# Designing a minibinder against a peptidyl-prolyl cis-trans isomerase

The target is a peptidyl-prolyl cis-trans isomerase from Opisthokonta.

Target sequence: MAKKGAADKKTAEKKAGDKKGKASDSSESQDKSKGKGGLKAATAVNVRHILCEKHSRATEALEKLQEGQAFNKVAQEYSEDKAKAGGSLGWMTRGSMVGPFQDAAFALTPSTVDKPILSPLVKTNFGYHIIMVEGRR

Starting minibinder: DPYANLFRKLLRIVIRYRRVVRAGGPDAEEKLEEIFSEFRTLMSIYPPEVIERLMRRVNRLLQ

Here is the predicted structure of the unmutated complex.
């Protein structure tokens, strides 16, 4: 009984898209970086955001972040998202969000509230978002 | 289900909305503004057709 051998032969499950049948069997997920340089493909991100209806308020928030204030504290002060979670939205699945917000969130490298890696301003129907992610999976 | 958390948030919004409307009181307007702000935040992130579909489910559940 013993062996697990057969468990890893899902060679067929690789990349359906481009080669069929089989293709080079080194379907190690390690080398098929589907994201752009450096970013690994992800199906969900752990998101924080700041939402401001007015562009000028979003710009002020961005200045505070650039001065080194922590993302969660700037969110608490500036964001119209008043959930008191420092902008946290939790884990969000690819495909679940409006396009501009989703595209920006999935382009980000994970970071922390003290040293955030920020999206550019993202406009949606309700204002301007500044986005960071704390995880990808 | 990628929308399980959204459904819960919408459900809480509707329950809080109904409680504030029924109770009234001097703080009702402020509480409603907070509820509407939370709803607008969700509308800024999730597609409107998803919000509409889930709101119908919430309303049926609370019927």
């Amino acid at each position: 009984m013993a062996k697990k051998g057969a468990a890893d032969k899902k060679t067929a499950e690789k990349k359906a898209g481009d080669k069929k049948g089989k293709a080079s069997d080194s379907s190690e997920s390690q080398d098929k970086s589907k994201g752009k340089g450096g970013l690994k493909a992800a199906t969900a991100v752990n998101v924080r955001h700041i939402l401001c209806e007015k562009h000028s308020r979003a710009t002020e928030a961005l200045e505070k972040l650039q001065e080194g204030q922590a993302f969660n504290k700037v969110a608490q002060e500036y964001s119209e998202d008043k959930a008191k979670a420092g902008g946290s939205l939790g884990w969000m699945t690819r495909g679940s969000m409006v396009g501009p917000f989703q595209d920006a969130a999935f382009a980000l490298t994970p970071s922390t509230v003290d040293k955030p890696i920020l999206s550019p301003l993202v406009k949606t129907n309700f204002g301007y978002h500044i986005i960071m992610v704390e995880g990808r999976r | 289900d990628p929308y399980a958390n959204l459904f819960r948030k919408l459900l809480r919004i509707v329950i809080r909305y109904r409680r504030v409307v029924r109770a009234g009181g001097p703080d009702a307007e402020e509480k409603l503004e907070e509820i509407f702000s939370e709803f607008r935040t969700l509308m800024s992130i999730y597609p409107p057709e998803v919000i509409e579909r889930l709101m119908r489910r919430v309303n049926r559940l609370l019927q």

All structures and binding outcomes here are computed estimates that have not been checked by experiment.

## 1. P47L

Is P47L predicted to impair binding to the target? Yes, severely, so the starting design remains the template, the best design so far.

The binder's Pro47 sits in the loop after helix 2 and rests against target Met97. The mutant cannot be placed reliably on the target. Leucine frees the backbone from proline's ring, which may unsettle the loop in this particular sequence.

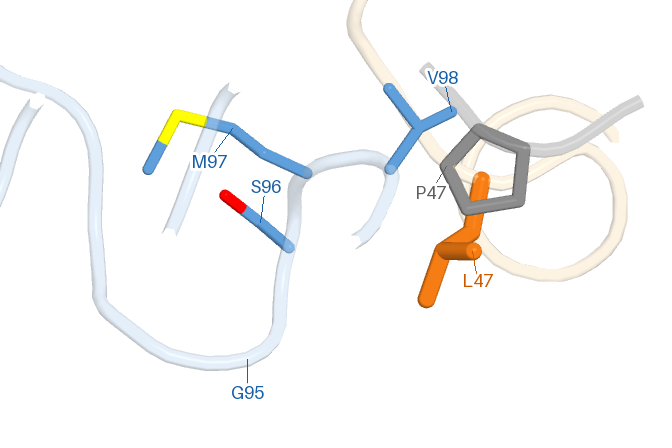
P47L beside target Gly95, Ser96, Met97 and Val98, with the old side chain gray, the new one orange and the target blue. Only one of the repeated predictions is pictured each time, with dashes for its possible hydrogen bonds; the discussion ignores those that don't recur across predictions.

## 2. D1S and P47L

Do D1S and P47L sacrifice predicted binding strength? Yes, a great deal, and the template stays.

Asp1, at the binder's N-terminus, has no stable contact with the target, while Pro47 meets target Met97. The mutant has no dependable binding mode, so removing the terminal acidic side chain does not rescue Leu47.

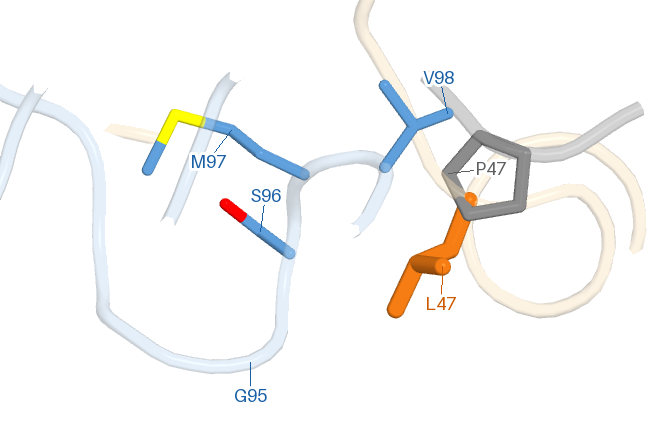
P47L with target residues Gly95 through Val98.

## 3. P2S and S44H

Is the mutant with P2S and S44H predicted to improve on the template? No, it is a large step backward.

The binder's Pro2 lies against target Thr93, and Ser44 in helix 2 against target Phe126. The mutant's placement is uncertain. Serine could loosen the N-terminal loop, or histidine could crowd Phe126, but the two effects cannot be separated.

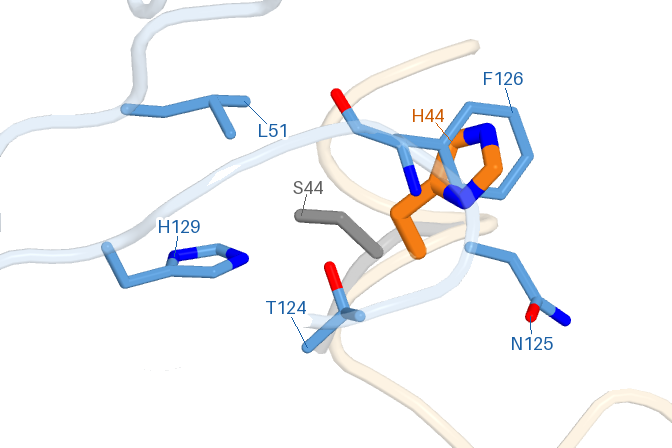
S44H overlaid on the earlier pose, near target Leu51, Thr124, Phe126 and His129.

## 4. E34D and P47L

If we make E34D and P47L, do we lose predicted affinity? No, we gain it, and this mutant becomes the template.

Where Pro47 met only target Met97, Leu47 lies along Ser96, Met97 and Val98 and forms a backbone-to-backbone hydrogen bond with Ser96. Unlike proline, leucine has a backbone NH to donate, and its nonpolar side chain suits methionine and valine. In helix 2, Glu34 had no lasting contact, whereas the shorter Asp34 grazes target Lys82.

Since P47L alone fares badly, its effect depends on position 34. So faint a contact does not explain why, and E34D is not tested alone.

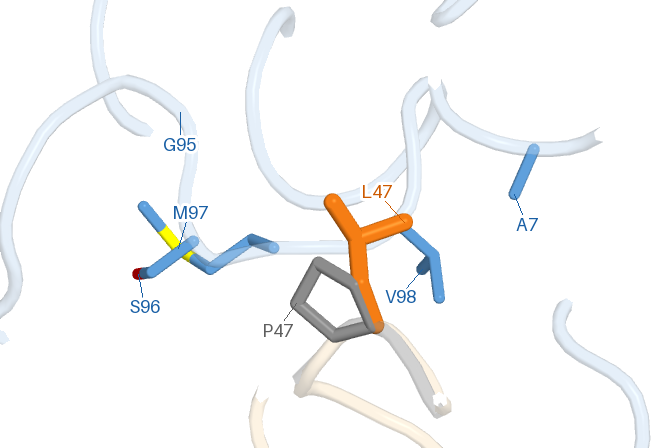
P47L with the old binder overlaid on the new pose, near target Ala7, Ser96, Met97 and Val98.

## 5. V50I

Does V50I impair modeled binding? Yes, greatly, and Val50 is kept.

Val50, in the binder's helix 3, only brushes target Ser96. Isoleucine adds a single carbon, yet no reliable complex emerges. The contacts do not account for a loss this large.

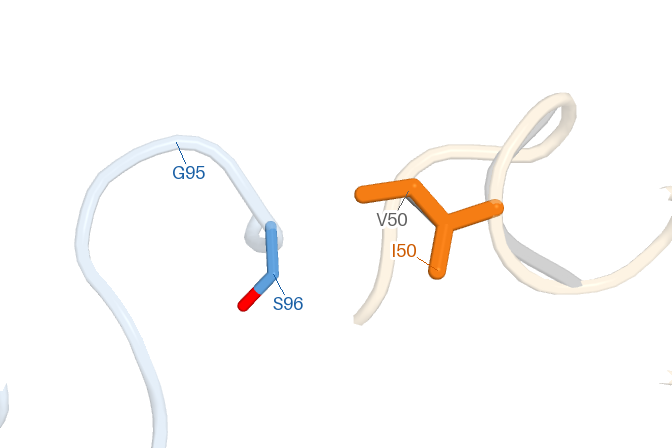
V50I overlaid on the earlier pose, beside target Gly95 and Ser96.

## 6. K9A and I45Q

Are K9A and I45Q expected to sacrifice binding strength? Yes, heavily, so neither is carried forward.

Lys9 in helix 1 lightly touches target Leu89. Ile45 in helix 2 nestles among target Leu89, Met92, Met97 and Phe101, and its backbone hydrogen-bonds to that of Val98. The mutant finds no convincing position. A polar glutamine probably suits this hydrophobic pocket poorly, although shortening Lys9 may also contribute.

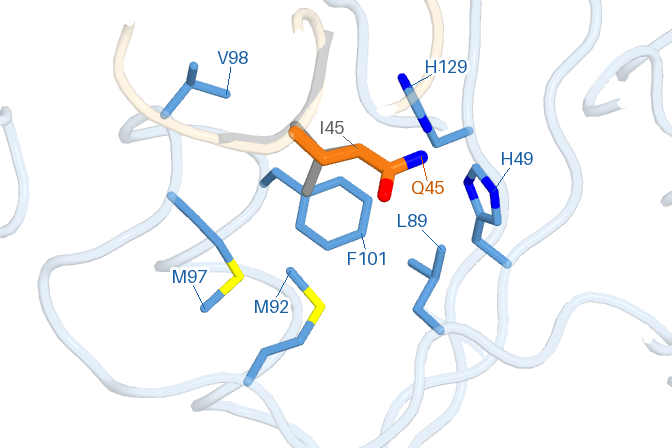
I45Q overlaid on the earlier pose, among target Leu89, Met92, Met97, Val98 and Phe101.

## 7. K9L

Is the K9L mutant a predicted improvement on the template? No, it falls far behind.

Leucine seems a natural partner for target Leu89, which the binder's Lys9 only skims, but the mutant cannot be positioned with confidence. Losing the charge may matter, as both replacements tried here remove it. The light contact itself offers little explanation.

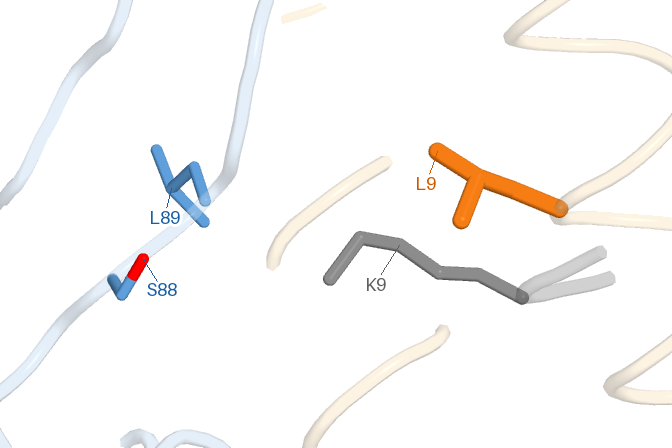
K9L next to target Ser88 and Leu89.

## 8. D34W

If we make D34W, do we lose computed affinity? No, it stays about the same, and the template keeps Asp34.

Aspartate just reaches target Lys82, whereas tryptophan lies against both Lys82 and Lys84, and the binder shifts on the target. An aromatic ring can rest on the carbon chains of lysines, perhaps making up for the lost charge attraction. More contact brings no clear gain here.

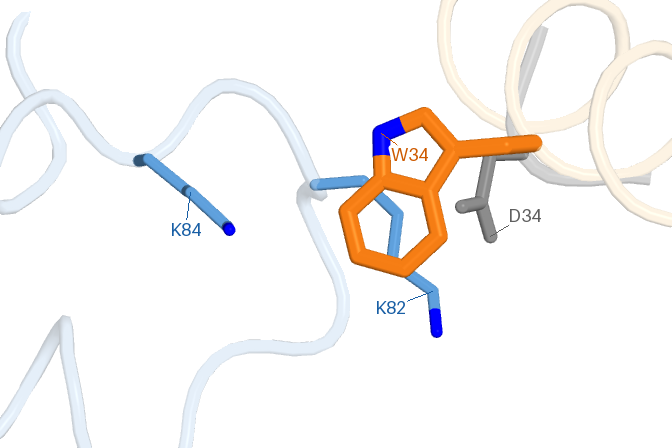
D34W beside target Lys82 and Lys84.

## 9. P2L and E38I

Are P2L and E38I predicted to impair binding? Yes, sharply, and both are discarded.

In the template, Pro2 rests on target Thr93 and hydrogen-bonds to it through the binder's backbone. Glu38 in helix 2 lies against target Lys82. No trustworthy arrangement appears for the mutant. Leucine may loosen the N-terminus, and isoleucine removes a charge that complements lysine, so either could be responsible.

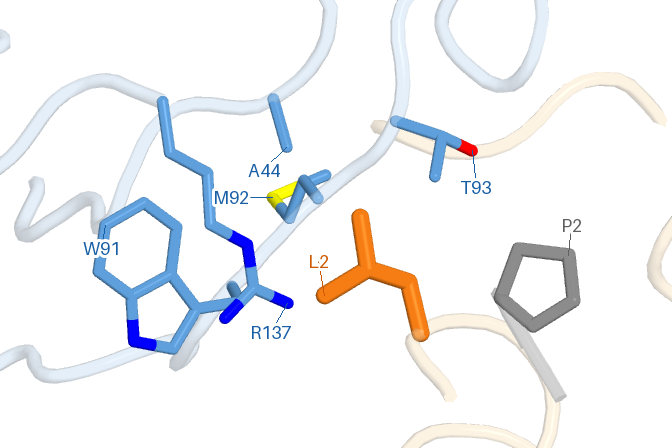
P2L near target Trp91, Met92, Thr93 and Arg137.

## 10. L47H

Does L47H sacrifice modeled binding strength? Yes, strength drops, and Leu47 stays.

The binder's His47 still touches target Met97 and Val98, and it hydrogen-bonds to the Met97 backbone. However, leucine's contact and backbone hydrogen bond with Ser96 are gone. The more polar ring seems to fit this target loop less well, despite its new bond.

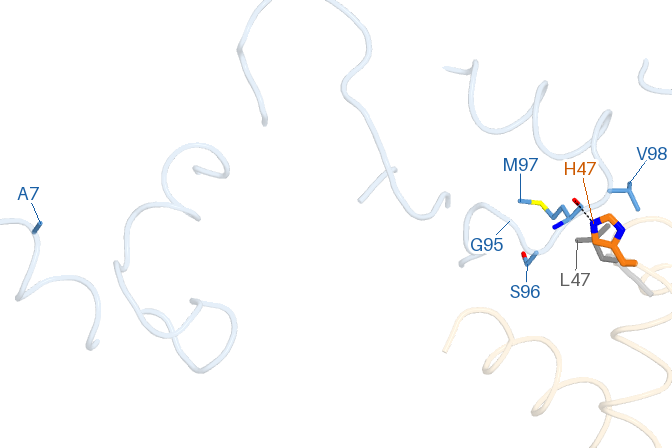
L47H near target Ala7, Ser96, Met97 and Val98.

## 11. M43Q

Is the M43Q mutant expected to improve on the template? Yes, it is an improvement and becomes the new template.

Met43 in helix 2 leans on target Phe126, which Gln43 scarcely reaches. Elsewhere, the binder's Asn5 gains a hydrogen bond to the backbone of target Trp91, while Ile45 loses contact with target Met97. The benefit may therefore be indirect, arising from a small adjustment across the interface.

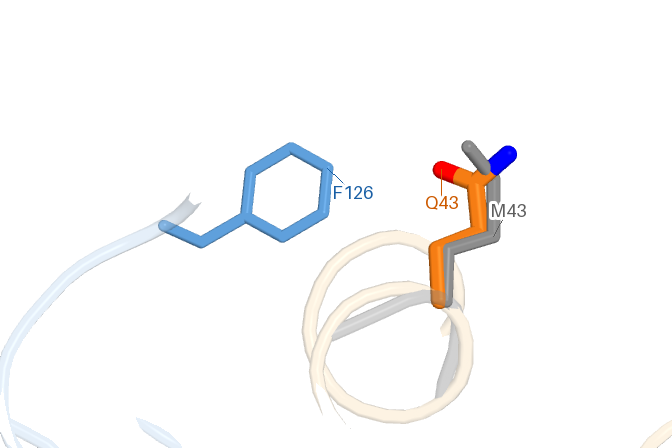
M43Q beside target Phe126.

## 12. R40H and S44E

If we make R40H and S44E, do we lose predicted affinity? Yes, it falls steeply, and the template is unchanged.

Arg40 and Ser44, a turn apart on helix 2, both contact target Phe126. The mutant has no well-defined placement. Histidine lacks arginine's reach, and glutamate brings bulk and charge next to an aromatic ring. Both mutants that enlarge Ser44 fare badly, which hints at limited room, but each carries a second substitution.

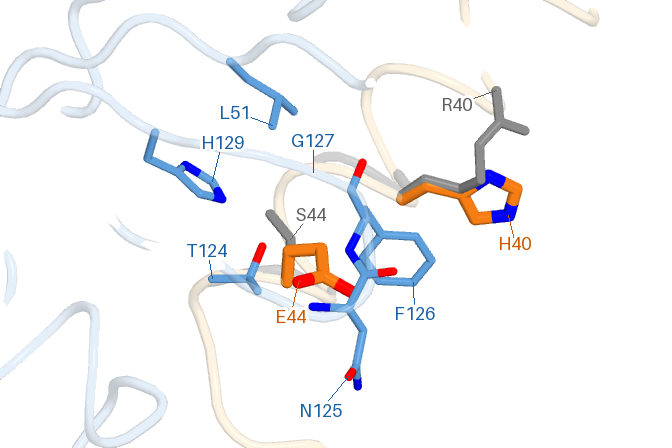
R40H and S44E overlaid on the earlier pose, near target Leu51, Asn125, Phe126 and His129.

## 13. P26G

Does P26G impair computed binding? Yes, by a wide margin, so Pro26 remains.

This proline lies in a binder loop and has no persistent target contact, yet the glycine mutant yields no credible complex. Contacts cannot explain this. Glycine's flexibility may disturb the turn that aligns helices 1 and 2.

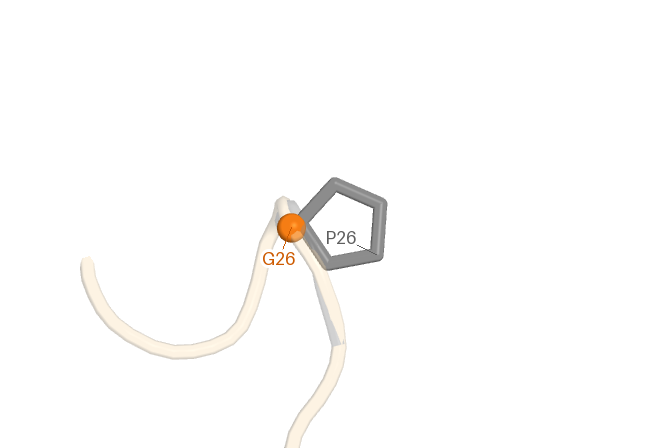
P26G overlaid on the earlier pose, with no target residue close enough to draw.

## 14. P2N and V50Y

Do P2N and V50Y sacrifice predicted binding strength? Yes, a large amount, and neither is kept.

Asn2 retains proline's contact with target Thr93 and also hydrogen-bonds to it, while Tyr50 presses on target Ser96, which valine only grazed. The binder shifts, and its Lys9 gains a hydrogen bond to the target's Leu89 backbone. Meanwhile Asn5 loses its bond to that backbone, Tyr3 leaves target Ser96, and Glu38 leaves target Lys82. These losses appear to outweigh the gains, though either substitution could cause the shift.

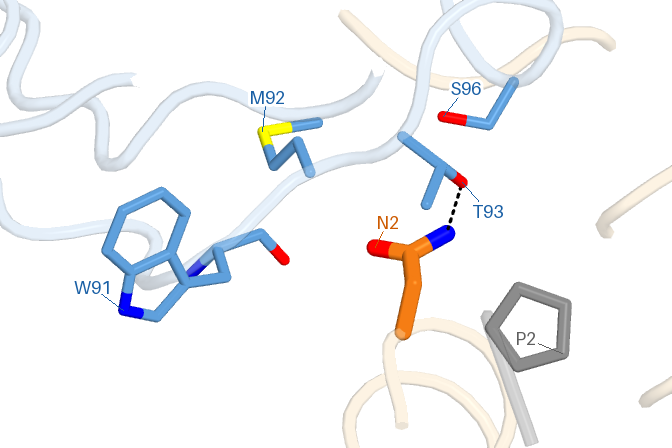
P2N near target Trp91, Met92, Thr93 and Ser96.

## 15. R12S and I13L

Is the mutant with R12S and I13L predicted to be better than the template? Yes, and both substitutions are carried forward.

Neither helix 1 position makes sustained contact with the target, before or after, so contacts leave the gain unexplained. Removing arginine might ease repulsion from this lysine-rich target, or leucine might improve the binder's internal packing. Neither substitution can be credited alone.

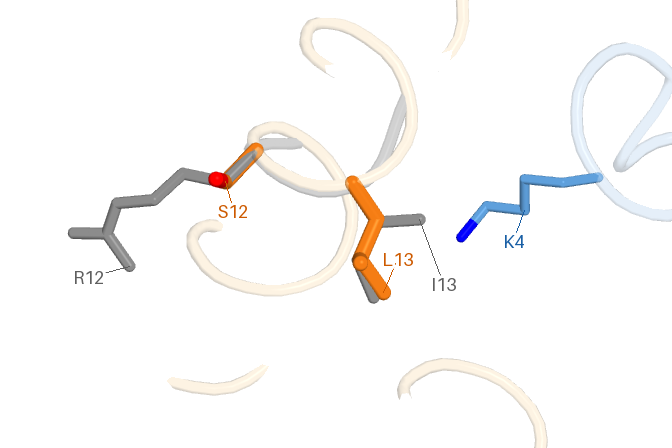
R12S and I13L with the old binder overlaid on the new pose, near target Lys4.

## 16. N5L and Y46R

If we make N5L and Y46R, should we expect to lose affinity? Yes, a lot, and the template stands.

Asn5 in helix 1 hydrogen-bonds to the backbone of target Leu89 and Trp91, which a leucine side chain cannot do. The binder's loop residue Tyr46 rests on target Met92 and Ser96, where arginine would replace an aromatic ring with a charge. The mutant's binding mode is unresolved, and either change could be the cause.

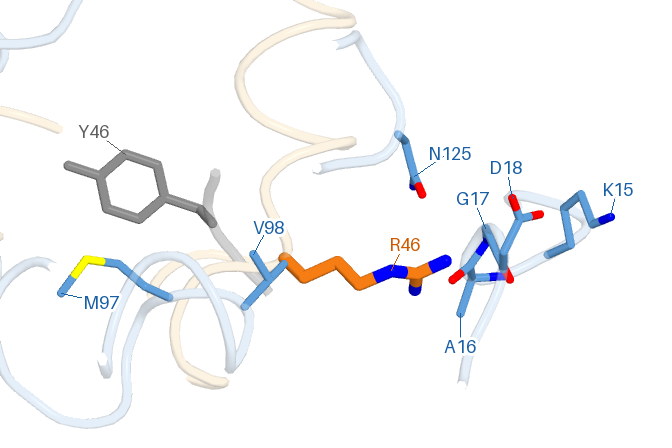
Y46R overlaid on the earlier pose, near target Lys15, Asp18, Met97, Val98 and Asn125.

## 17. Y3F and E52Y

Do Y3F and E52Y impair modeled binding? Yes, drastically, so both are dropped.

Tyr3 in the binder's opening loop contacts target Ser96, while Glu52 in helix 3 has no consistent target partner. The mutant cannot be seated reliably. Losing tyrosine's hydroxyl beside a polar residue may matter, as may losing glutamate's negative charge, but the contacts do not settle it.

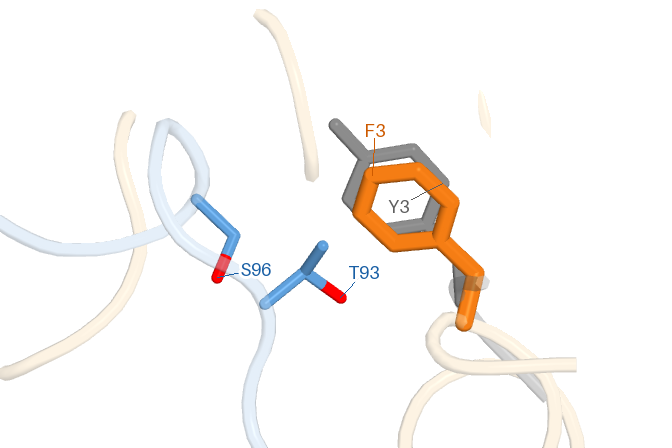
Y3F beside target Thr93 and Ser96.

## What this target wants from a binder

The best design is mutant 15, which carries R12S, I13L, E34D, M43Q and P47L. It is predicted to bind far better than the starting design, with a confidently modeled interface.

Final sequence: DPYANLFRKLLSLVIRYRRVVRAGGPDAEEKLEDIFSEFRTLQSIYLPEVIERLMRRVNRLLQ

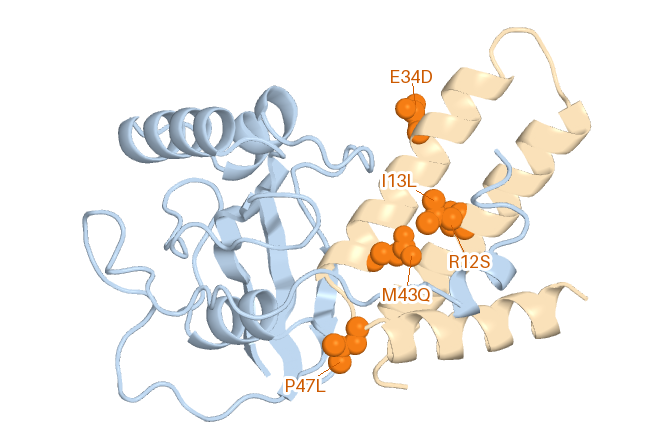
The whole final complex, with the target pale blue, the binder pale orange and side chains that differ from the start as orange spheres.

The predictions favor a hydrophobic center. The binder's Ile45 sits against target Leu89, Phe101 and His129, aromatic Tyr46 against Met92 and Ser96, and Leu47 along Ser96 to Val98. Backbone hydrogen bonds join Ile45 to target Val98 and Leu47 to target Ser96. Leu47 is favored with aspartate or tryptophan at binder position 34, but not with the original glutamate.

Near the N-terminus, the favored binder keeps rigid Pro2 on target Thr93, Tyr3 on Ser96, the amide of Asn5 bonded to the Leu89 and Trp91 backbone, and long, charged Lys9 on Leu89. Along helix 2, small Ser37 and acidic Glu38 meet target Lys82, Thr41 meets Leu51 and Asp81, and small Ser44 meets Phe126. Glutamine is preferred to methionine at binder position 43.

The predictions argue against leucine at binder position 9, glycine at 26, histidine at 47 and isoleucine at 50. Less certainly, because the evidence comes from paired substitutions, they discourage replacing Pro2 or Asn5, enlarging Ser44, or putting a polar residue at 45 or a charge at 46.